# Nanobody designs against an Acidobacteriaceae STAS domain-containing protein

Target, a STAS domain-containing protein from Acidobacteriaceae: MLRITVDENPETVVIKLEGRVAGPWAVELGRLWEEKAPVVAKKKLAIDLRETTFADAGGMRVLKTIYSQTGAALLTGTPWTEYLAEEVARKNEQQTELEG

Starting nanobody (VHH), numbered sequentially along the chain: QVQLQESGGGLVQSGGSLRLSCAASRNIYQFNSMGWYRQAPGNQRELVASIRGNGAATYVDSVKGRFTISRDIAENTVYLQMNSLNPEDTAVYYCKGDLWTLDGDEDYWGKGTQVTVSS

The predicted pose of the binder on its target:
């Protein structure tokens, strides 16, 4: 289960992710990004990972895609979410499955 | 509380090189961008280079091709490689970070490091 919340003001966008970035929910995040990217490209972006618990290979691919295209700030709050953010920001081709 | 600490400044002859480092006290992936500014005596502080989280860099025209900004996430450090230095590059160089918050960005500055280019 993944809850995706998009909070927006005139200069900024926050994409908040709560739960598991995996399976059909990772696909849904990817689809949402494709729809939102043109609007968000003109604003500062943060991805709030503080309530994430798991990301499968597909979820990591989507997160890395968003990060590589935008340079979004990655918001973390625990050692697990810090580890997730480091993996998202790491430039390599390996896909990683992470669980908190 | 965020702390930024510059190092690597000094005295160098014209045509020489220096590498500046900016160590951050927290994970640099939490910044929207980080960058380098400089201020010569009698002048306003001006942008030199900035880098976004995805590695995209911006430079002021006067340093393009001579300076390179980069970052190392594992070391929480941003670098400025300065080549082909000339006396006009003499200034105090400051590291800046734009830390994201829900209420907008907060700017953090280092204390600065002196770069002096002699003829």
């Amino acid at each position: 289960m993944l809850r995706i919340t998009v909070d927006e003001n005139p200069e900024t966008v926050v994409i908040k992710l709560e739960g598991r970035v995996a399976g059909p929910w990772a696909v849904e995040l990817g689809r949402l990004w494709e729809e939102k990217a043109p609007v968000v490209a003109k604003k500062k972006l943060a991805i709030d990972l503080r309530e994430t618990t798991f990301a499968d290979a597909g979820g990591m691919r989507v997160l890395k895609t968003i990060y590589s295209q935008t340079g979004a700030a990655l918001l973390t709050g625990t050692p697990w979410t810090e580890y997730l953010a480091e993996e998202v920001a790491r430039k390599n081709e390996q896909q990683t499955e992470l669980e908190g | 509380q965020v702390q930024l600490q510059e190092s690597g400044g000094g005295l160098v002859q014209s045509g020489g090189s220096l590498r500046l480092s900016c160590a951050a006290s927290r994970n640099i992936y939490q910044f929207n961008s980080m960058g380098w500014y400089r201020q010569a005596p009698g002048n306003q502080r001006e942008l030199v280079a900035s880098i976004r989280g995805n590695g995209a860099a911006t430079y002021v025209d006067s340093v393009k091709g001579r300076f390179t900004i980069s970052r190392d996430i594992a070391e929480n450090t941003v670098y400025l490689q300065m080549n082909s230095l000339n006396p006009e590059d003499t200034a105090v160089y400051y590291c800046k970070g734009d830390l994201w918050t829900l209420d907008g960005d907060e700017d953090y500055w280092g204390k600065g490091t002196q770069v002096t280019v002699s003829s």

All structures and binding outcomes here are computed predictions, and none was measured in an experiment.

## The aromatic side chains of CDR1 and CDR3

Design 1, Y29L in CDR1, was predicted to strengthen binding. The binder's Tyr29 had made a main-chain hydrogen bond with target Leu74 and rested against Leu74, Ala85 and Glu86. Leucine kept these contacts and also reached target Ala89, which the binder's framework residue Ile73 ceased to touch. A compact aliphatic group probably fits between this strand and helix better than a phenol ring. Y29L was carried into the running best.

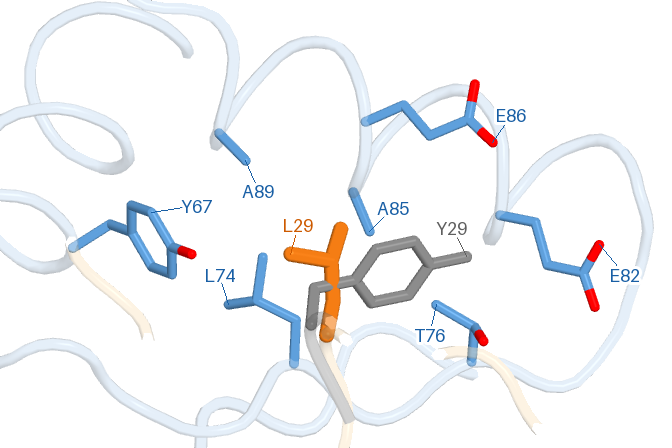
Y29L near target Leu74, Ala85, Glu86 and Ala89, with the old side chain in gray, the new one in orange and target residues in blue. Only one of the repeated predictions is pictured each time, with dashes for its possible hydrogen bonds; the text goes by what most predictions agree on, which may be fewer bonds.

Design 2 carried W100Q in CDR3, and its predicted binding was much weaker than that of the running best. The binder's Trp100 had covered a largely nonpolar patch of target strand residues: Thr12, Val14, Ala46, Ala73 and Leu75. The variant could not be placed reliably on the target, presumably because a narrow, polar glutamine cannot replace the broad indole surface. Tryptophan was retained.

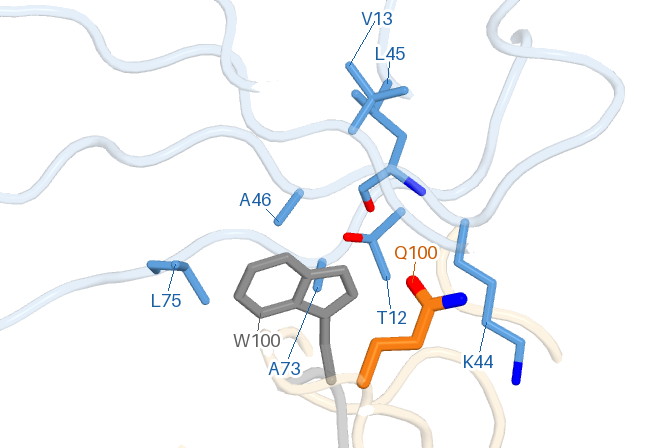
W100Q laid onto the earlier pose, near target Thr12, Ala46, Ala73 and Leu75.

## CDR2 and the helix bearing Tyr67

For design 3, G53F/N54K/D105N, predicted binding was greatly reduced. In CDR2, the backbone of Gly53 had hydrogen-bonded to target Tyr67, while Asn54 had bonded to the backbone of target Ser68 and lain against Ser68 and Gly71. In CDR3, Asp105 had formed a salt bridge with target Lys44. No dependable complex emerged, and this design alone could not apportion the loss among its mutations.

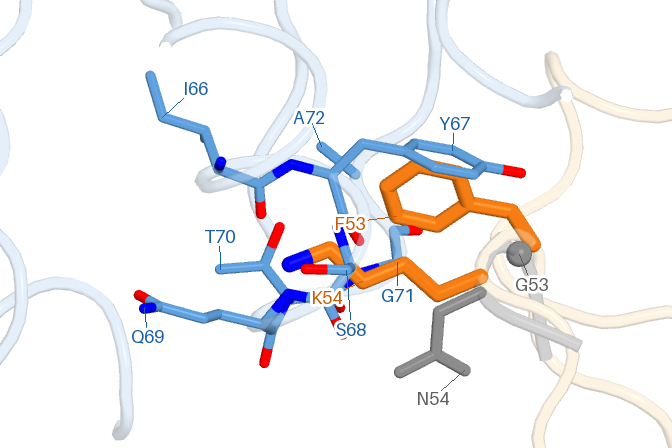
G53F and N54K laid onto the earlier pose, beside target Tyr67, Ser68, Thr70 and Gly71.

Design 4, G53R/L102A/D103P, was predicted to destabilize the complex severely. Its binding mode was uncertain. Of the CDR3 residues replaced, Leu102 had only grazed target Val14 and Asp103 had made no lasting contact. Arginine at the hydrogen-bonding position 53 was therefore the likelier cause, although proline could also have distorted CDR3.

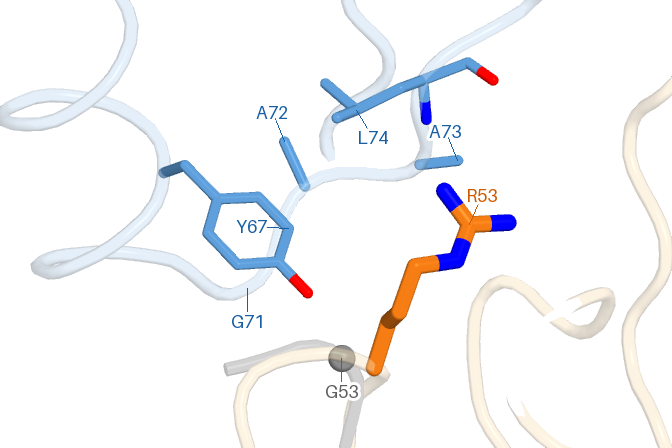
G53R with target Tyr67, Gly71, Ala72, Ala73 and Leu74.

In design 5, G53K alone was expected to reduce affinity sharply. The model found no convincing placement for the binder, so a change at this position was sufficient for the loss. Glycine probably lets the CDR2 backbone approach target Tyr67 more closely than a long, charged side chain allows. The running best remained design 1.

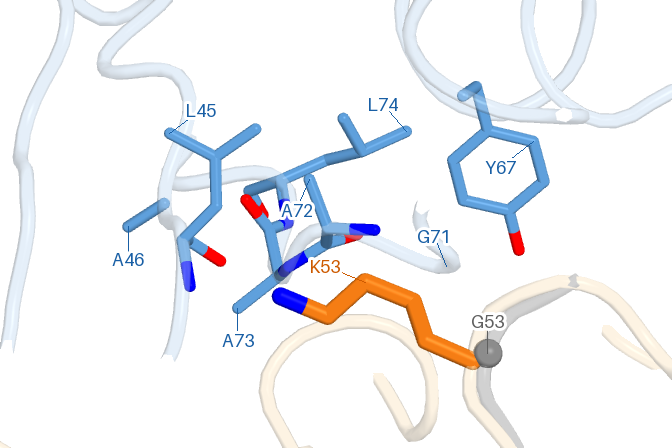
G53K laid onto the earlier pose, among target Tyr67, Gly71, Ala73 and Leu74.

## The region around target Lys44

Design 6 combined N32S/L102G/D105N and left predicted binding essentially unchanged. In CDR1, Asn32 had brushed target Lys44, Leu45, Gly71 and Ala73, and serine kept these light contacts except that with Leu45. The binder's Gly102 no longer reached target Val14, and Asn105 gave up the salt bridge, retaining only a glancing contact with Lys44. The charge pair thus appeared dispensable, but the mutations were not carried forward.

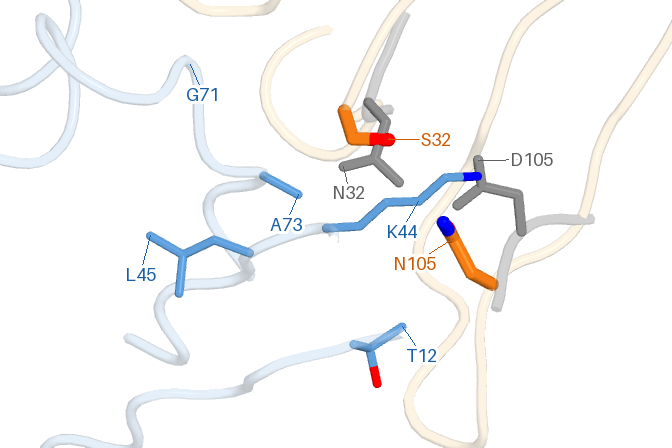
N32S and D105N near target Thr12, Lys44, Leu45, Gly71 and Ala73.

With D105Q, design 7 showed no appreciable change in predicted binding. Glutamine still lay along target Lys44 and exchanged the salt bridge for a hydrogen bond, while the binder's Asn32 gained a hydrogen bond to the backbone of target Leu45. A neutral partner seemed to serve this lysine about as well as an acidic one. Asp105 stayed in the running best.

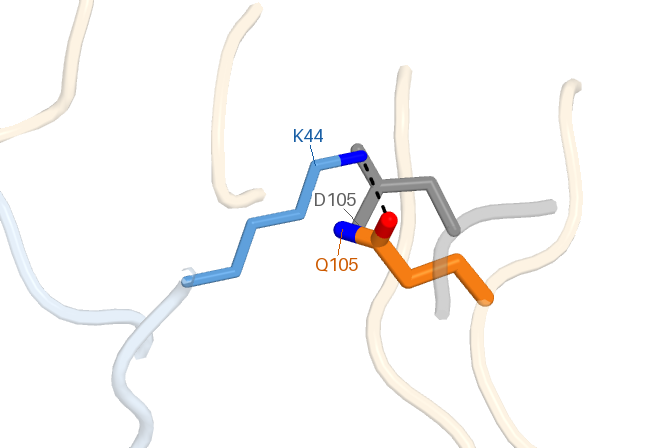
D105Q beside target Lys44.

## The glycines of CDR2 and CDR3

Design 8, G53F, was predicted to weaken binding greatly. Where the binder's glycine had bonded to target Tyr67, phenylalanine left no trustworthy model of the interface. This mutation alone could therefore account for the result of design 3. Because aromatic and charged replacements fared alike, the cause was probably limited space or a backbone conformation that favors glycine.

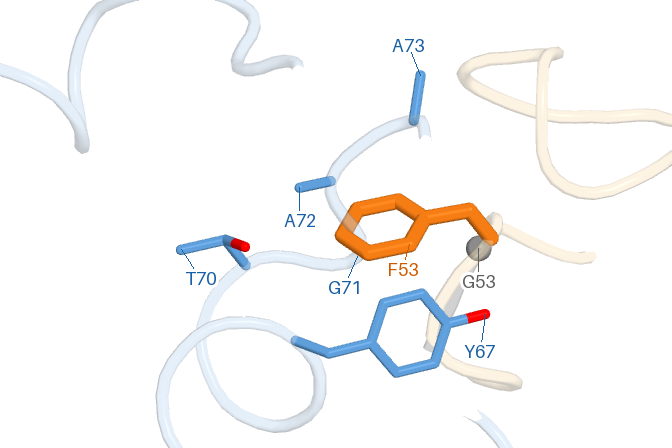
G53F laid onto the earlier pose, near target Tyr67, Thr70, Gly71 and Ala73.

Design 9 introduced G104D in CDR3, and predicted binding stayed about the same. Neither glycine nor aspartate made a persistent contact with the target. The hydrogen bond from the binder's Asn32 to the backbone of target Leu45 appeared again, without evident benefit, and the mutation was not kept.

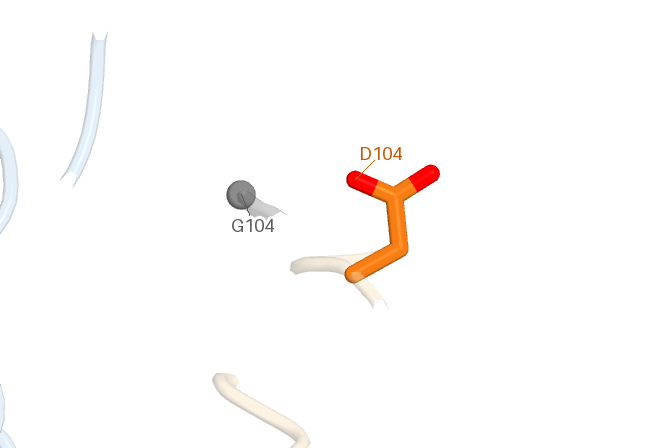
G104D, with the old binder laid onto the new pose and no target residue close enough to be drawn.

G104H, in design 10, likewise had little effect on predicted binding. Histidine also stayed clear of the target. Since both an acid and a ring were tolerated, binder position 104 probably faces solvent, unlike the closely confined Gly53. The running best did not change.

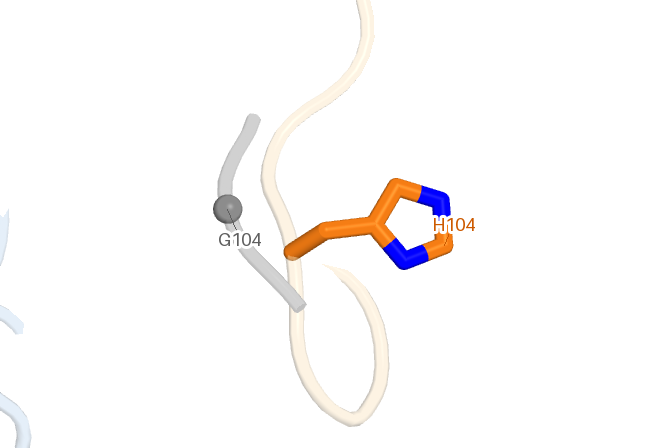
G104H, with the old binder laid onto the new pose and no target residue within drawing distance.

For design 11, G53P/N54G/D103S, predicted binding was far weaker. The mutations altered the CDR2 residues that had bonded to target Tyr67 and Ser68, and the resulting pose was unreliable. Proline restricts the backbone and lacks an amide hydrogen, while glycine at 54 removes the side chain that lay against the target helix. Either could have contributed, but the loss matched that of every other design replacing Gly53.

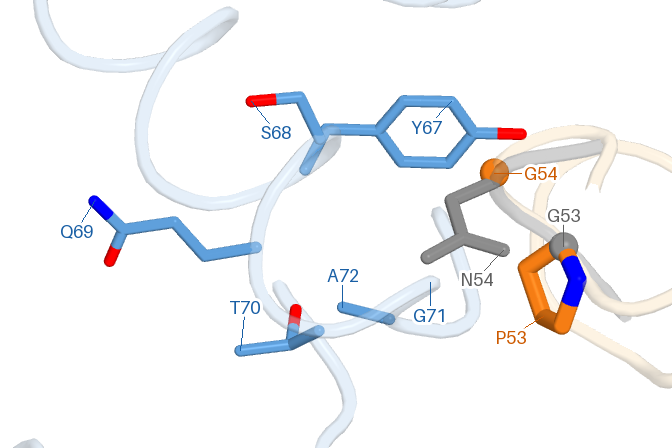
G53P and N54G laid onto the earlier pose, beside target Tyr67, Ser68, Thr70 and Gly71.

## The target strands at Leu74 and Lys44

Design 12, Q30N in CDR1, was expected to enhance affinity substantially. The binder's Gln30 had hydrogen-bonded to target Thr76. Asparagine preserved that bond and added another to the backbone of target Leu74, which the neighboring Leu29 already engaged. Shortening the side chain by a methylene probably set the amide in register with the strand edge and left less flexibility to lose on binding. Q30N joined Y29L in the running best.

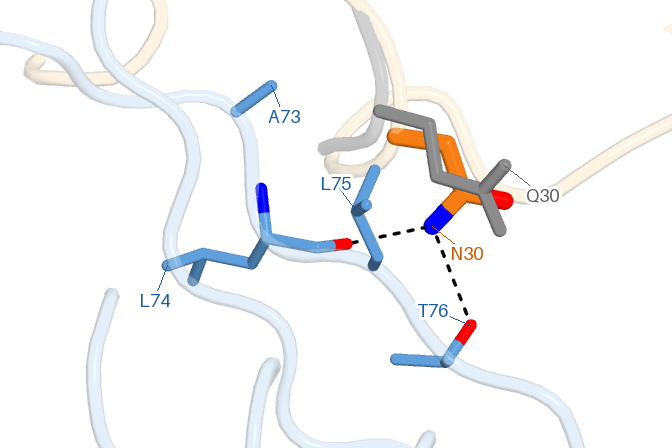
Q30N alongside target Ala73, Leu74, Leu75 and Thr76.

In design 13, D105T improved predicted binding. Threonine replaced the salt bridge to target Lys44 with a hydrogen bond and close packing. Elsewhere, the binder's Asn32 settled against Lys44, Leu29 against target Leu74, and Trp100 against target Ala73. Glutamine had made similar contacts with Lys44 to no advantage on the earlier background, so the gain may reflect threonine's short, branched shape, which could steady CDR3. D105T entered the running best.

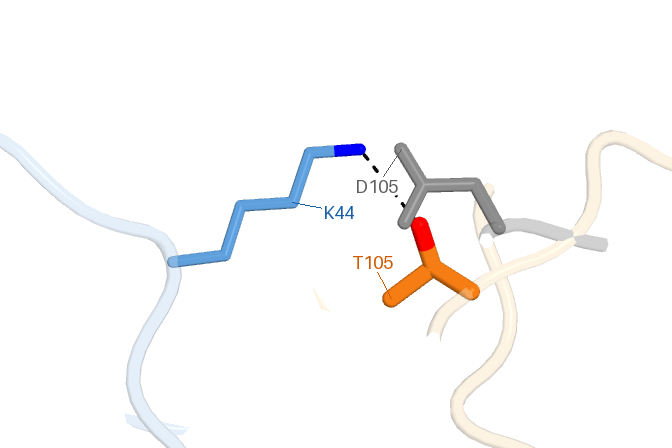
D105T beside target Lys44.

Design 14 carried L29D, which was predicted to destabilize the complex to a large degree. The binder's leucine had nestled among target Leu74, Ala85, Glu86 and Ala89, whereas the aspartate variant had no well-defined pose. A carboxylate there would probably lose water in a largely nonpolar site and be repelled by Glu86. Leucine was retained.

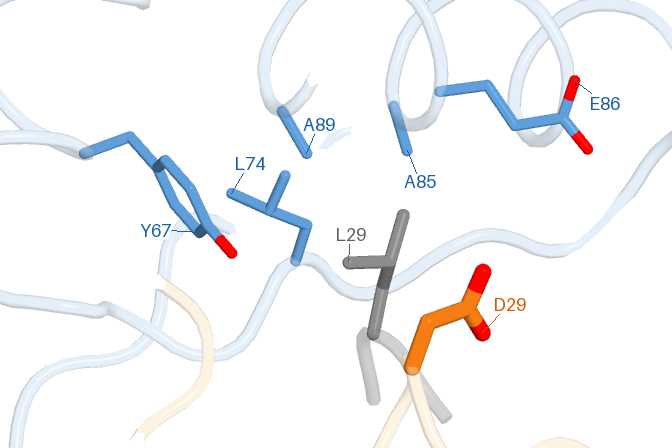
L29D among target Tyr67, Leu74, Ala85, Glu86 and Ala89.

With N32G, predicted binding in design 15 fell steeply. The binder's Asn32 had leaned on target Lys44, and without it the complex could not be modelled with confidence. That modest contact hardly explained so large a loss. Serine had been tolerated in design 6, so a small side chain may suffice, whereas glycine may leave CDR1 too flexible.

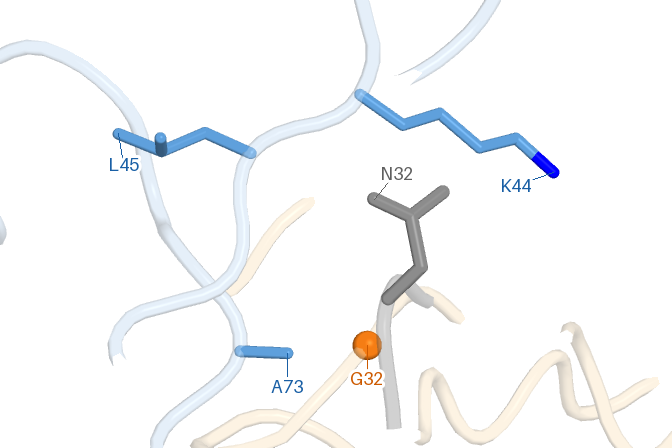
N32G near target Lys44, Leu45 and Ala73.

Design 16, N30Y, had weaker predicted binding than the running best. Tyrosine spread over target Leu74, Leu75 and Thr76 and hydrogen-bonded to Thr76, including its backbone. However, asparagine's bond to the Leu74 backbone was lost, as was a bond from Arg52 in CDR2 to the backbone of target Thr70. The added surface apparently did not compensate, and the ring may have shifted the binder.

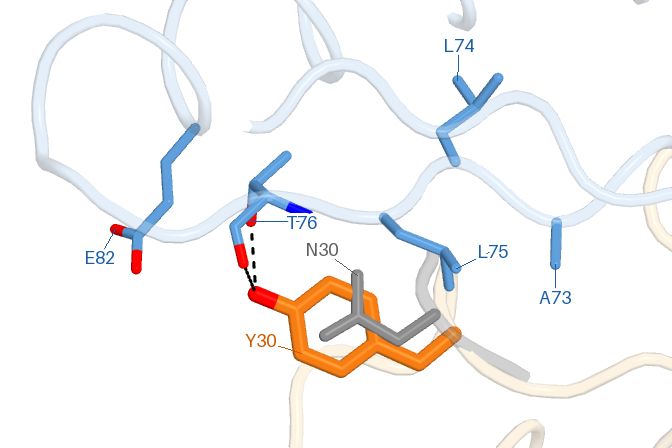
N30Y near target Leu74, Leu75, Thr76 and Glu82.

N30I, in design 17, was expected to reduce affinity drastically. Isoleucine has no side-chain donor or acceptor, and it only skimmed target Ala73 through Thr76, forfeiting the hydrogen bonds to Leu74 and Thr76. The binder's Thr105 also lost its bond to target Lys44, and a new bond from binder Asn27 to target Glu86 did not offset these losses. Position 30 thus seemed to need precisely placed polar atoms, and asparagine was retained.

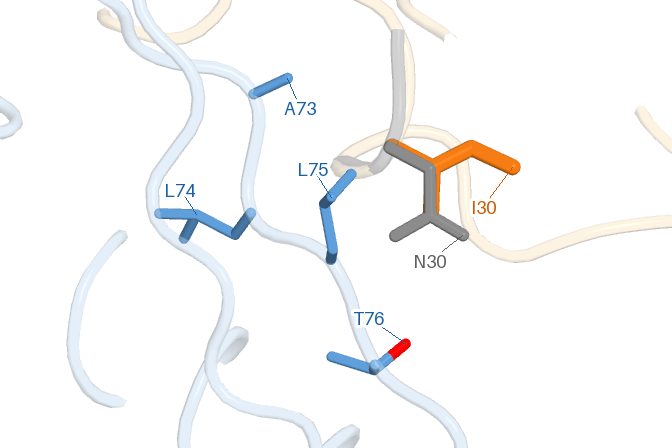
N30I alongside target Ala73, Leu74, Leu75 and Thr76.

## The tips of CDR2 and CDR3

Design 18, D103Q in CDR3, left predicted binding about level with the running best. Neither aspartate nor glutamine engaged the target consistently, which suggested that the charge at this position mattered little. The mutation was not adopted.

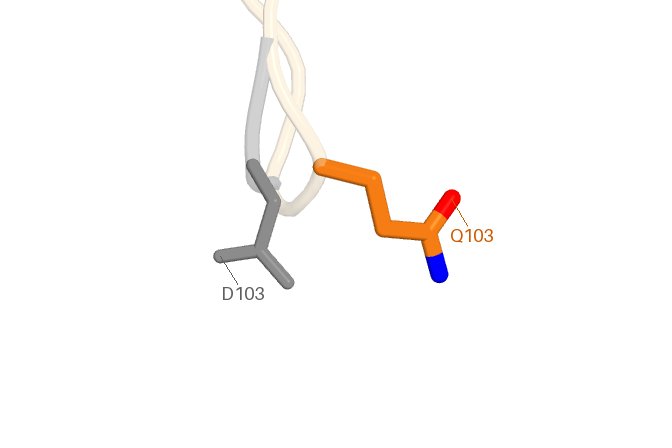
D103Q, with no target residue near enough to be drawn.

Design 19, N54Y/L102G/D103S, was predicted to stabilize the complex. The binder's Asn54 had touched target Tyr67, Ser68 and Gly71 and bonded to the Ser68 backbone. Tyrosine instead lay against Tyr67, Ser68 and Lys91, and its backbone took over the hydrogen bond to Tyr67 from the binder's Gly53. In CDR3, Gly102 lightly touched target Val14 and the backbone of Ser103 bonded to target Thr12, where neither predecessor had held a contact. The binder's Asn30 also gained a bond to the backbone of target Thr76. Broader helix coverage and a closer approach of CDR3 may both have helped, but no mutation was tested alone. All were carried forward.

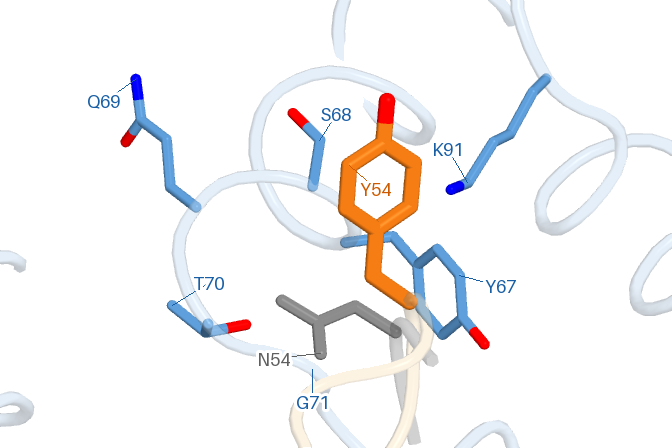
N54Y near target Tyr67, Ser68, Gly71 and Lys91.

## The interface as a whole

The best design overall was design 19, carrying Y29L/Q30N/N54Y/L102G/D103S/D105T. Its interface was modelled with confidence, and its predicted binding was far stronger than that of the starting nanobody.

Final sequence: QVQLQESGGGLVQSGGSLRLSCAASRNILNFNSMGWYRQAPGNQRELVASIRGYGAATYVDSVKGRFTISRDIAENTVYLQMNSLNPEDTAVYYCKGDLWTGSGTEDYWGKGTQVTVSS

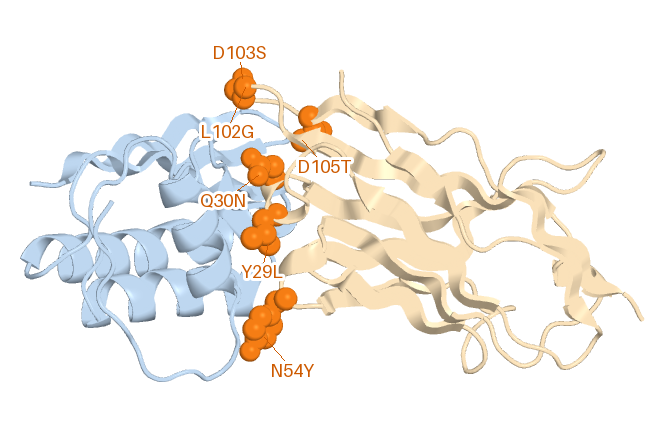
The final complex, with the target in pale blue, the binder in pale orange and side chains that differ from the start as orange spheres.

The predictions favored a CDR1 closely matched to the target strand around Leu74. Binder position 29 did best with leucine, pairing its backbone with Leu74 and reaching Ala85, Glu86 and Ala89. Position 30 did best with asparagine, whose short amide suited the polar groups of target Leu74 and Thr76. In CDR3, the large ring of Trp100 was favored over the nonpolar patch around target Val14, Ala46, Ala73 and Leu75.

At the target helix, the predictions favored glycine at binder position 53, which in the final complex made a main-chain hydrogen bond with target Gly71. The binder's Arg52 and framework Arg71 bonded to target Thr70 and Tyr67, though neither was varied. Tyr54 was favored as part of a set with Gly102 and Ser103. Target Lys44 was best served by threonine at binder position 105, with Asn32 alongside and a salt bridge from the binder's Asp98. The side-chain changes tried singly at binder positions 103 and 104 made little difference.

The predictions argued against an acidic residue at binder position 29, a bulky or purely nonpolar one at 30, glycine at 32, any of the tested replacements for Gly53, and a smaller polar residue in place of Trp100.